Client: The target is RNA pyrophosphohydrolase from Blochmanniella pennsylvanica.

Target sequence: MIDDNGYRLNVGIVLCNTHQQVLWARKYKQHYCWQFPQGGINIGETPEQAMYRELFEEIGLNYQDVRILSSTQYWMHYKLPKKLIRWKIRPICFGQKQKWFLLKLLSKDTRINIKSNKDYTFDRWKWVSLWYPIRRVVFFKRDVYRKVMQEFVDVIIS

Starting minibinder: SQKDLNAKEVSDLIIKISDEIIEGEGISDLAKEFGKEVKSAIESGEKFNKVKRAVMKFLLDNRGLSQKDDDKLELMLDVFTRY

In silico complex, binder last:
């Protein structure tokens, strides 16, 4: 779903464990592309509904496996680099606007299943420290990741 | 194991890393001043989670830190995680 300004509506997930680490996942068939779980908001979904759907589709966890610790109040935007814009597709997508959720894992790590459906988003995952994603995410997402972590740091390190 | 350090070991390692920052080549002046603050906080008995939050906030709030700044400060976060 793309808004009037050309931004795709999206949700992101920061999933933390009891060791103040966060889930970091590698995109399927993209060996150097690691990210937080994220996905588009469908017509008729709230951001929270989209977050739970993406959590299940990408990570294999249901609402009972996690607790929402925090969520961002405002949309956070990033623009795609011009070379990644699909100029022939209408409406043109210039970037994404995202709402983010901080989740605490309540279940054992063995409940994480990145192969829970047939359209794999990820092929590997690991726990990493809080600063690790900021250093590793693709450059055009880095500002959003920094702002997201700024909002969540006091909740994660409490 | 992830939690293999006691409070003294963590304090000693954080102080050592702080000294490496304060005297390090390729460390920014901003990170050197922060290293002094971390060292002082640990020596005064400040709570580890408070210092860990301060390190993370310093990284988040300060753009333009060097690669060595990032390496050293991320190492501090990892040491706190092992407590």
């Amino acid at each position: 779903m793309i808004d009037d300004n050309g931004y795709r509506l999206n949700v992101g997930i920061v999933l933390c464990n009891t060791h103040q680490q966060v889930l970091w996942a590698r995109k399927y068939k993209q060996h150097y592309c690691w990210q937080f779980p994220q996905g588009g908001i469908n017509i008729g979904e709230t951001p929270e509904q989209a977050m739970y759907r993406e959590l299940f589709e990408e990570i294999g966890l249901n609402y009972q496996d996690v607790r929402i610790l925090s969520s961002t109040q405002y949309w956070m935007h990033y623009k795609l680099p011009k070379k990644l814009i699909r100029w022939k597709i209408r409406p043109i997508c210039f970037g994404q606007k995202q709402k983010w959720f901080l989740l605490k894992l309540l279940s054992k790590d063995t409940r994480i299943n990145i192969k829970s459906n047939k359209d794999y988003t990820f092929d590997r995952w690991k726990w990493v420290s809080l600063w690790y994603p900021i250093r590793r995410v693709v450059f055009f997402k880095r500002d959003v990741y920094r702002k997201v972590m700024q909002e969540f740091v006091d909740v994660i390190i409490s | 194991s992830q939690k293999d350090l006691n409070a003294k070991e963590v304090s000693d390692l954080i102080i050592k890393i702080s000294d490496e920052i304060i005297e390090g080549e390729g460390i920014s002046d901003l990170a050197k001043e922060f290293g002094k603050e971390v060292k002082s906080a640990i020596e005064s008995g400040e709570k580890f989670n408070k210092v860990k939050r301060a390190v993370m906030k310093f990284l988040l709030d300060n753009r333009g830190l060097s690669q060595k700044d990032d390496d050293k400060l991320e190492l501090m976060l990892d040491v706190f995680t092992r407590y």

Consultant: Every structure and binding outcome here is a prediction, with no measurement behind it.

Client: Tell me if mutating the binder with K52M and K57H compromises binding.

Consultant: Yes, predicted binding is severely compromised. In the starting binder's helix 3, K52 hydrogen-bonds to target Q20 and rests against I157, while K57 lies against target V153 and forms a salt bridge with D154. The candidate has no reliable docked position, so I can't blame either mutation individually. The starting design remains the template for further changes.

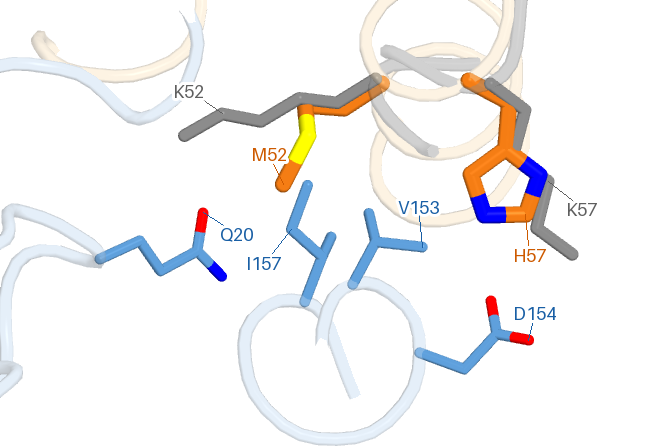
K52M and K57H laid onto the earlier pose, with old side chains gray, new ones orange, and target Q20, V153, D154 and I157 blue. The close-ups each come from a single predicted structure, whose polar contacts are dashed; the text follows the consensus of the predictions, so the two can differ.

Client: Will the target be bound less tightly after K57H alone?

Consultant: No, it is predicted to be bound far more tightly. Histidine replaces the salt bridge to target D154 with a hydrogen bond and gives up V153. In the binder's helix 4, D70 and D78 gain hydrogen bonds to target W131 and S129, respectively, so the shorter side chain may help the whole face settle. This also implicates K52M in the previous loss. The K57H candidate becomes the template.

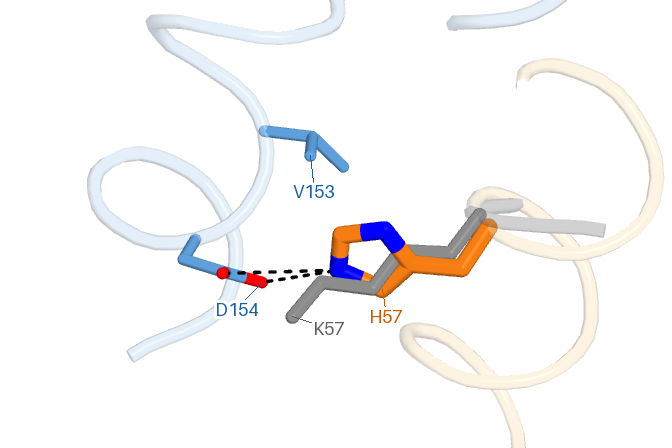
K57H beside target V153 and D154.

Client: Would an L60Q candidate be preferred over the template for engaging the target?

Consultant: No, the template is predicted to bind far better. Binder L60, in helix 3, nestles among target W131, M149, Q150 and V153. With glutamine, no dependable binding arrangement emerges, probably because burying a polar amide in such greasy surroundings is costly.

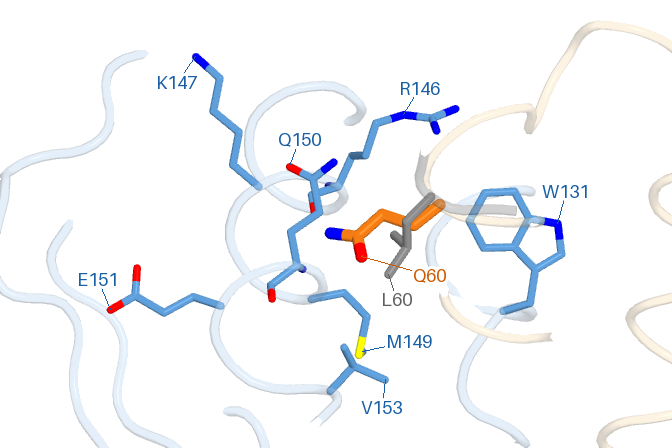
L60Q laid onto the earlier pose, near target W131, M149, Q150 and V153.

Client: Assess whether D70S is likely to gain or lose affinity.

Consultant: It is expected to lose affinity. Binder D70 hydrogen-bonds to target W131 and pairs with the positive charge of R135. Serine only grazes W131, and the neighbouring binder D71 loses its own salt bridge to R135. A small, neutral side chain seems unable to cover this patch, so D70 stays.

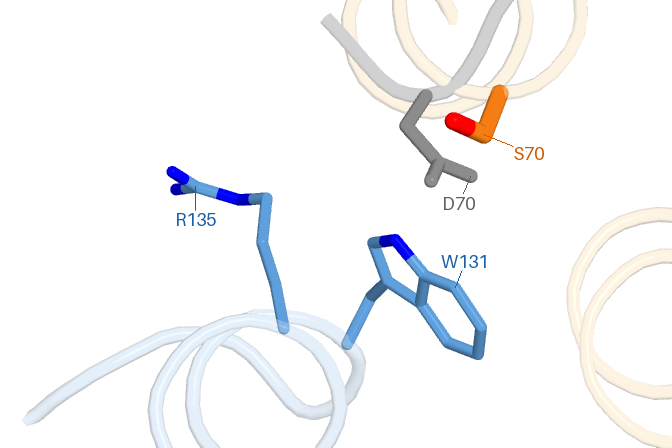
D70S beside target W131 and R135.

Client: State whether T81A is favourable or unfavourable for binding.

Consultant: Unfavourable, by prediction. T81, in the binder's helix 4, leans on target Q21, whereas alanine makes no lasting contact. The hydrogen bonds from binder D70 and D78 also disappear, suggesting that threonine helps seat this helix. The template keeps it.

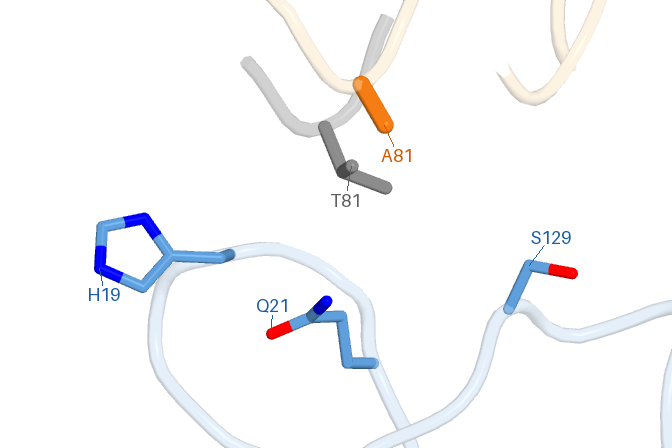
T81A with target H19, Q21 and S129.

Client: Tell me if K52M together with R63E compromises binding.

Consultant: It doesn't; it strengthens predicted binding, and this candidate becomes the template. Methionine gives up the hydrogen bond to target Q20 but lies against both Q20 and I157. In a binder loop, R63 has a salt bridge to target D143 yet sits close to the positive target R146; glutamate loses that bridge and only brushes R146.

This candidate differs from the poorly rated K52M and K57H pair only by R63E, so that mutation accounts for the recovery, plausibly by relieving repulsion between the arginines.

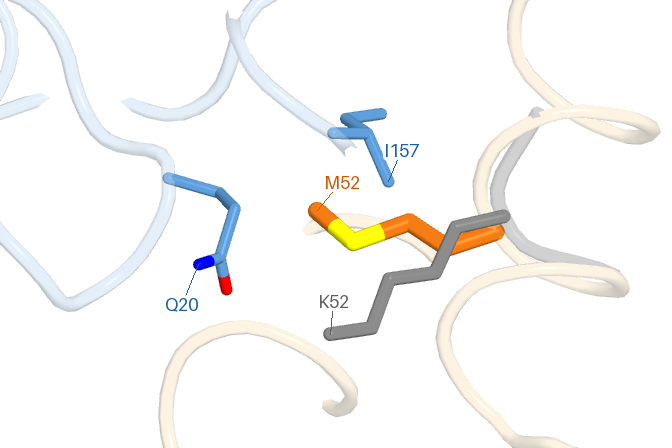
K52M beside target Q20 and I157.

Client: Will the target be bound less tightly after D70L?

Consultant: No, about equally tightly in the prediction. Leucine cannot keep the hydrogen bond to target W131 or the salt bridge to R135, but it rests against both residues, and binder Q67 gains a hydrogen bond to R135. These contacts may compensate in a way that serine's cannot. With no clear gain, the template keeps D70.

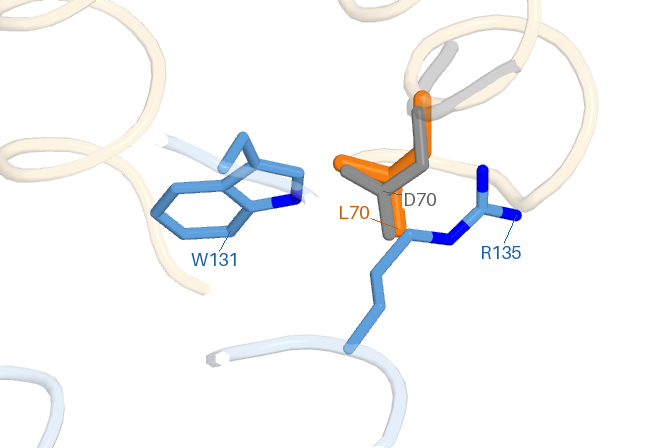
D70L with target W131 and R135.

Client: Would a candidate combining L30K and D70L be preferred over the template?

Consultant: No; neither is predicted to bind better. Position 30, in the binder's helix 2, makes no persistent target contact as leucine or lysine, which probably explains why the added charge is tolerated. Binder L70 again lies against target W131 and R135. Neither mutation is carried forward.

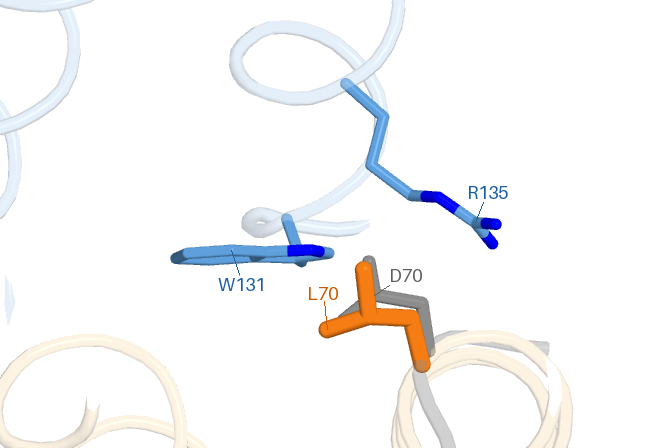
D70L beside target W131 and R135.

Client: Is L60V likely to gain or lose affinity?

Consultant: It is expected to lose a great deal. Valine still touches target M149 and Q150 but no longer reaches W131 or V153, and the backbone hydrogen bond to target R146 goes. The binder shifts, and its N49 and M52 come away from target I157. Being hydrophobic is apparently not enough at position 60; leucine's reach or shape seems to matter too.

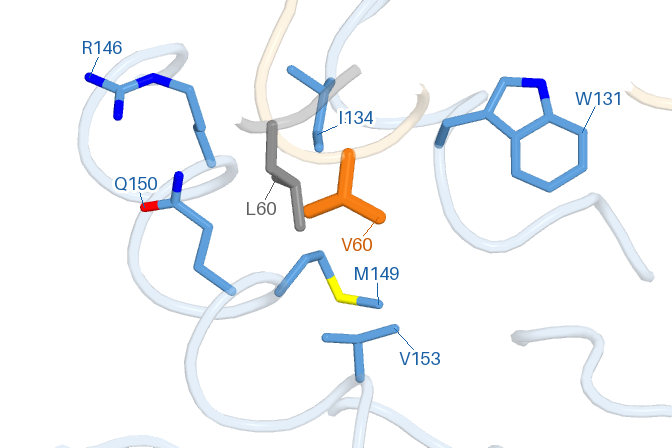
L60V among target W131, R146, M149, Q150 and V153.

Client: Is D61E favourable or unfavourable for binding?

Consultant: Neither; it looks neutral in the prediction. At this helix 3 position, either acid only skims target R146. The longer side chain keeps the charge and finds no new partner, so the template is unchanged.

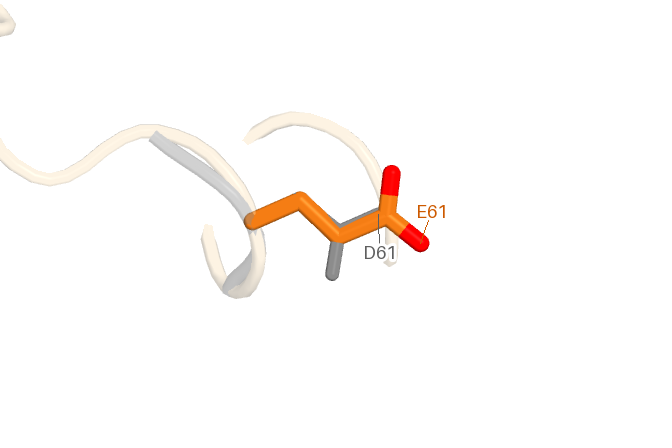
D61E, with no target residue close enough to be drawn.

Client: Tell me if L60I compromises binding.

Consultant: Yes, modelled binding is badly compromised. Isoleucine keeps target M149, Q150 and V153 and adds L130 and I134, but loses W131 and the backbone hydrogen bond to R146. The binder again shifts, pulling its M52 off target Q20 and I157. Isoleucine matches leucine in size but, like valine, branches next to the backbone, which may fit this site poorly. L60 stays.

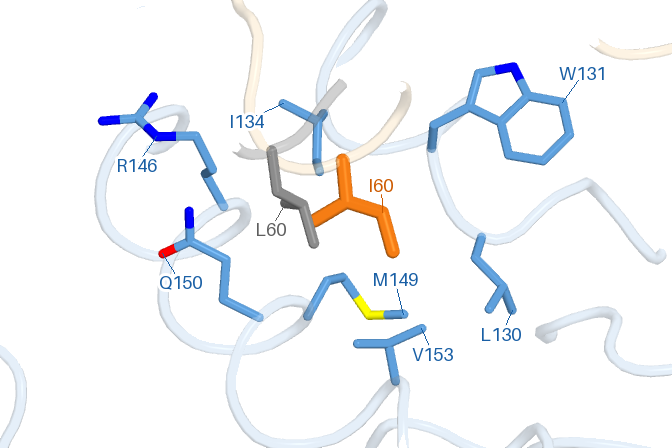
L60I among target L130, W131, I134, R146, M149, Q150 and V153.

Client: Will the target be bound less tightly after M52R?

Consultant: Yes, far less tightly, as modelled. Arginine hydrogen-bonds to target Q20 but loses methionine's snug contact with Q20 and I157. The binder moves, and its R53 loses the hydrogen bonds to the target backbone at I157 and S158. Since lysine serves here in an earlier template, the bulky end of arginine is a likelier cause than charge alone. M52 stays.

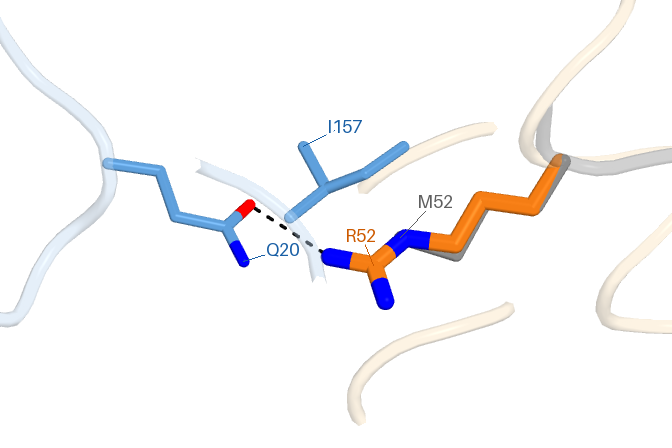
M52R near target Q20 and I157, with the old binder laid onto the new pose.

Client: Would an R53S candidate be preferred over the template?

Consultant: No; their predicted binding is about the same, and the template stands. R53, in the binder's helix 3, touches target D154 and I157 and hydrogen-bonds to the backbone of I157 and S158. Serine retains only a contact with I157. Those bonds at the very end of the target chain may be worth little, as exposed polar groups can bond to water instead.

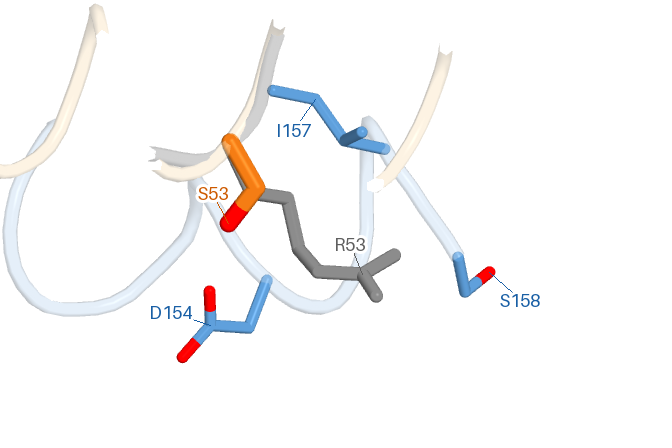
R53S with target D154, I157 and S158.

Client: Assess whether Q67L is likely to gain or lose affinity.

Consultant: Likely neither; computed affinity holds. This helix 4 position makes only glancing contact with target R135, whether polar or hydrophobic, so it appears peripheral. The mutation is not kept.

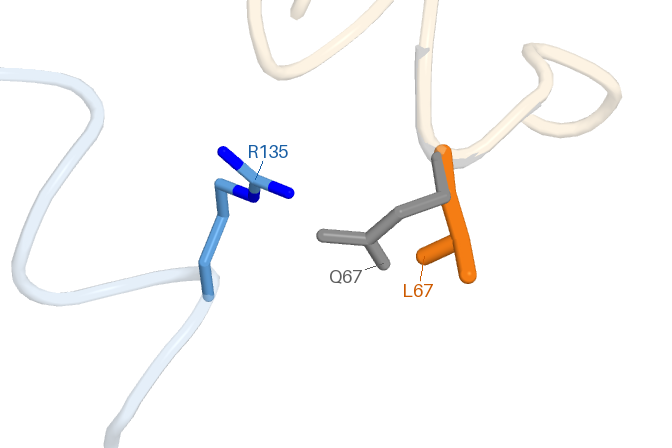
Q67L near target R135.

Client: State whether D70S with E74D is favourable or unfavourable.

Consultant: The pair is predicted to be unfavourable. Binder E74, in helix 4, lies against target Y132 and forms salt bridges with R135 and R136. The shorter aspartate instead hydrogen-bonds to target S129 and touches W131. Binder S70 also touches W131 but lacks D70's bridge to R135. Losing these charge pairs probably hurts, although D70S is harmful alone in an earlier template, so E74D's share is unclear. Neither is kept.

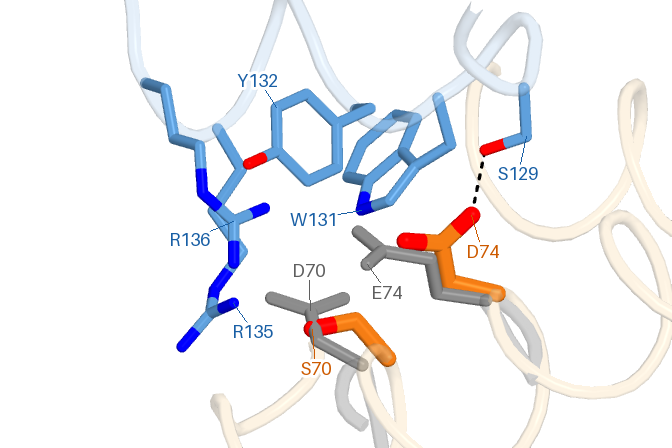
E74D and D70S with target S129, W131, Y132, R135 and R136.

Client: Tell me if R53K with D70L compromises binding.

Consultant: No, predicted binding is intact. Lysine preserves arginine's contacts with target D154 and I157, losing only the hydrogen bond to S158. Leucine again trades polar bonds for close contact with target W131 and R135. That fits the tolerance already seen at both positions, and the template stays as it is.

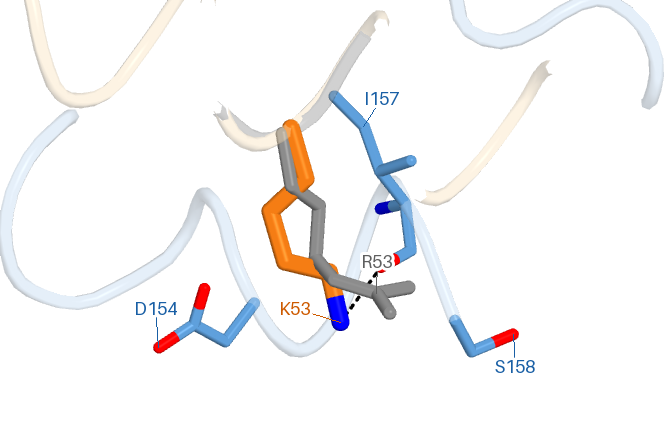
R53K beside target D154, I157 and S158.

Client: Will the target be bound less tightly after R53L and D71K?

Consultant: Yes, less tightly, according to the prediction. Leucine lies against target V153, D154 and I157 without arginine's hydrogen bonds. In helix 4, D71K removes a salt bridge to target R135 and leaves a positive side chain just within its reach. Because binder position 53 accepts serine and lysine, I suspect the charge reversal, but no candidate isolates it. Both mutations are dropped.

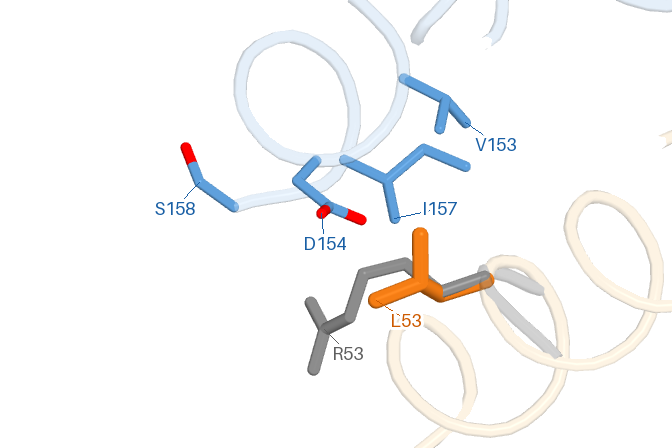
R53L with target V153, D154, I157 and S158.

Client: Would a candidate with M56L and T81Q be preferred over the template?

Consultant: No, the template is expected to bind far better. Binder M56, in helix 3, fits among target L130, W131, M149 and V153; leucine loses W131 and M149 and picks up I157. Glutamine at 81 only brushes target H19, Q20 and Q21, where threonine sits against Q21. Binder D70 also loses its bonds to target W131 and R135. Methionine's flexible length may be needed, but position 81 is sensitive too, so the blame can't be divided.

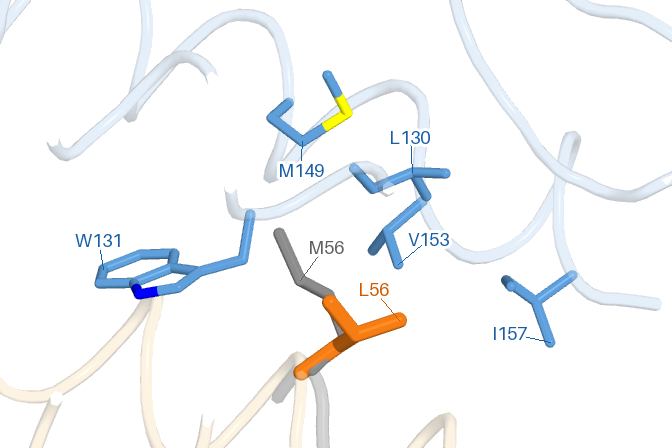
M56L among target L130, W131, M149, V153 and I157.

Client: Which design comes out best overall?

Consultant: The template carrying K52M, K57H and R63E, which is predicted to bind far better than the starting design, with a confidently modelled interface.

Its sequence: SQKDLNAKEVSDLIIKISDEIIEGEGISDLAKEFGKEVKSAIESGEKFNKVMRAVMHFLLDNEGLSQKDDDKLELMLDVFTRY

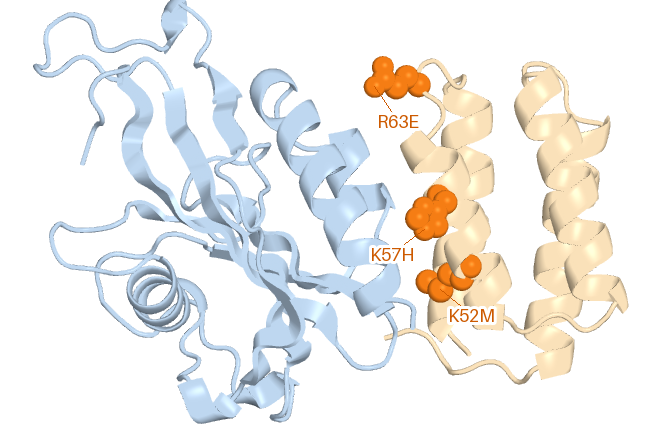
The whole final complex, with the target pale blue, the binder pale orange, and side chains that differ from the start as orange spheres.

Client: What does this target want from a binder?

Consultant: The predictions favour a closely fitted hydrophobic centre, with binder M56 and L60 against the target patch of L130, W131, M149 and V153. Position 60 needs leucine rather than glutamine, valine or isoleucine. Methionine is the safer choice at 56, though that evidence comes from a paired mutation.

Around that centre, they favour histidine at binder position 57, facing target D154, and glutamate at 63, near target R146. Methionine at 52 does well alongside binder E63 but poorly alongside R63, and arginine at 52 is best avoided.

On helix 4, they favour the acidic D70, D71 and E74 facing the target's R135 and R136 patch, plus binder T81 against target Q21. Leucine can stand in at 70, but avoid serine there and alanine at 81, and be wary of reversing the charge at 71 or shortening 74. Binder positions 30, 53, 61 and 67 look more forgiving, though no mutation tried there improves predicted binding.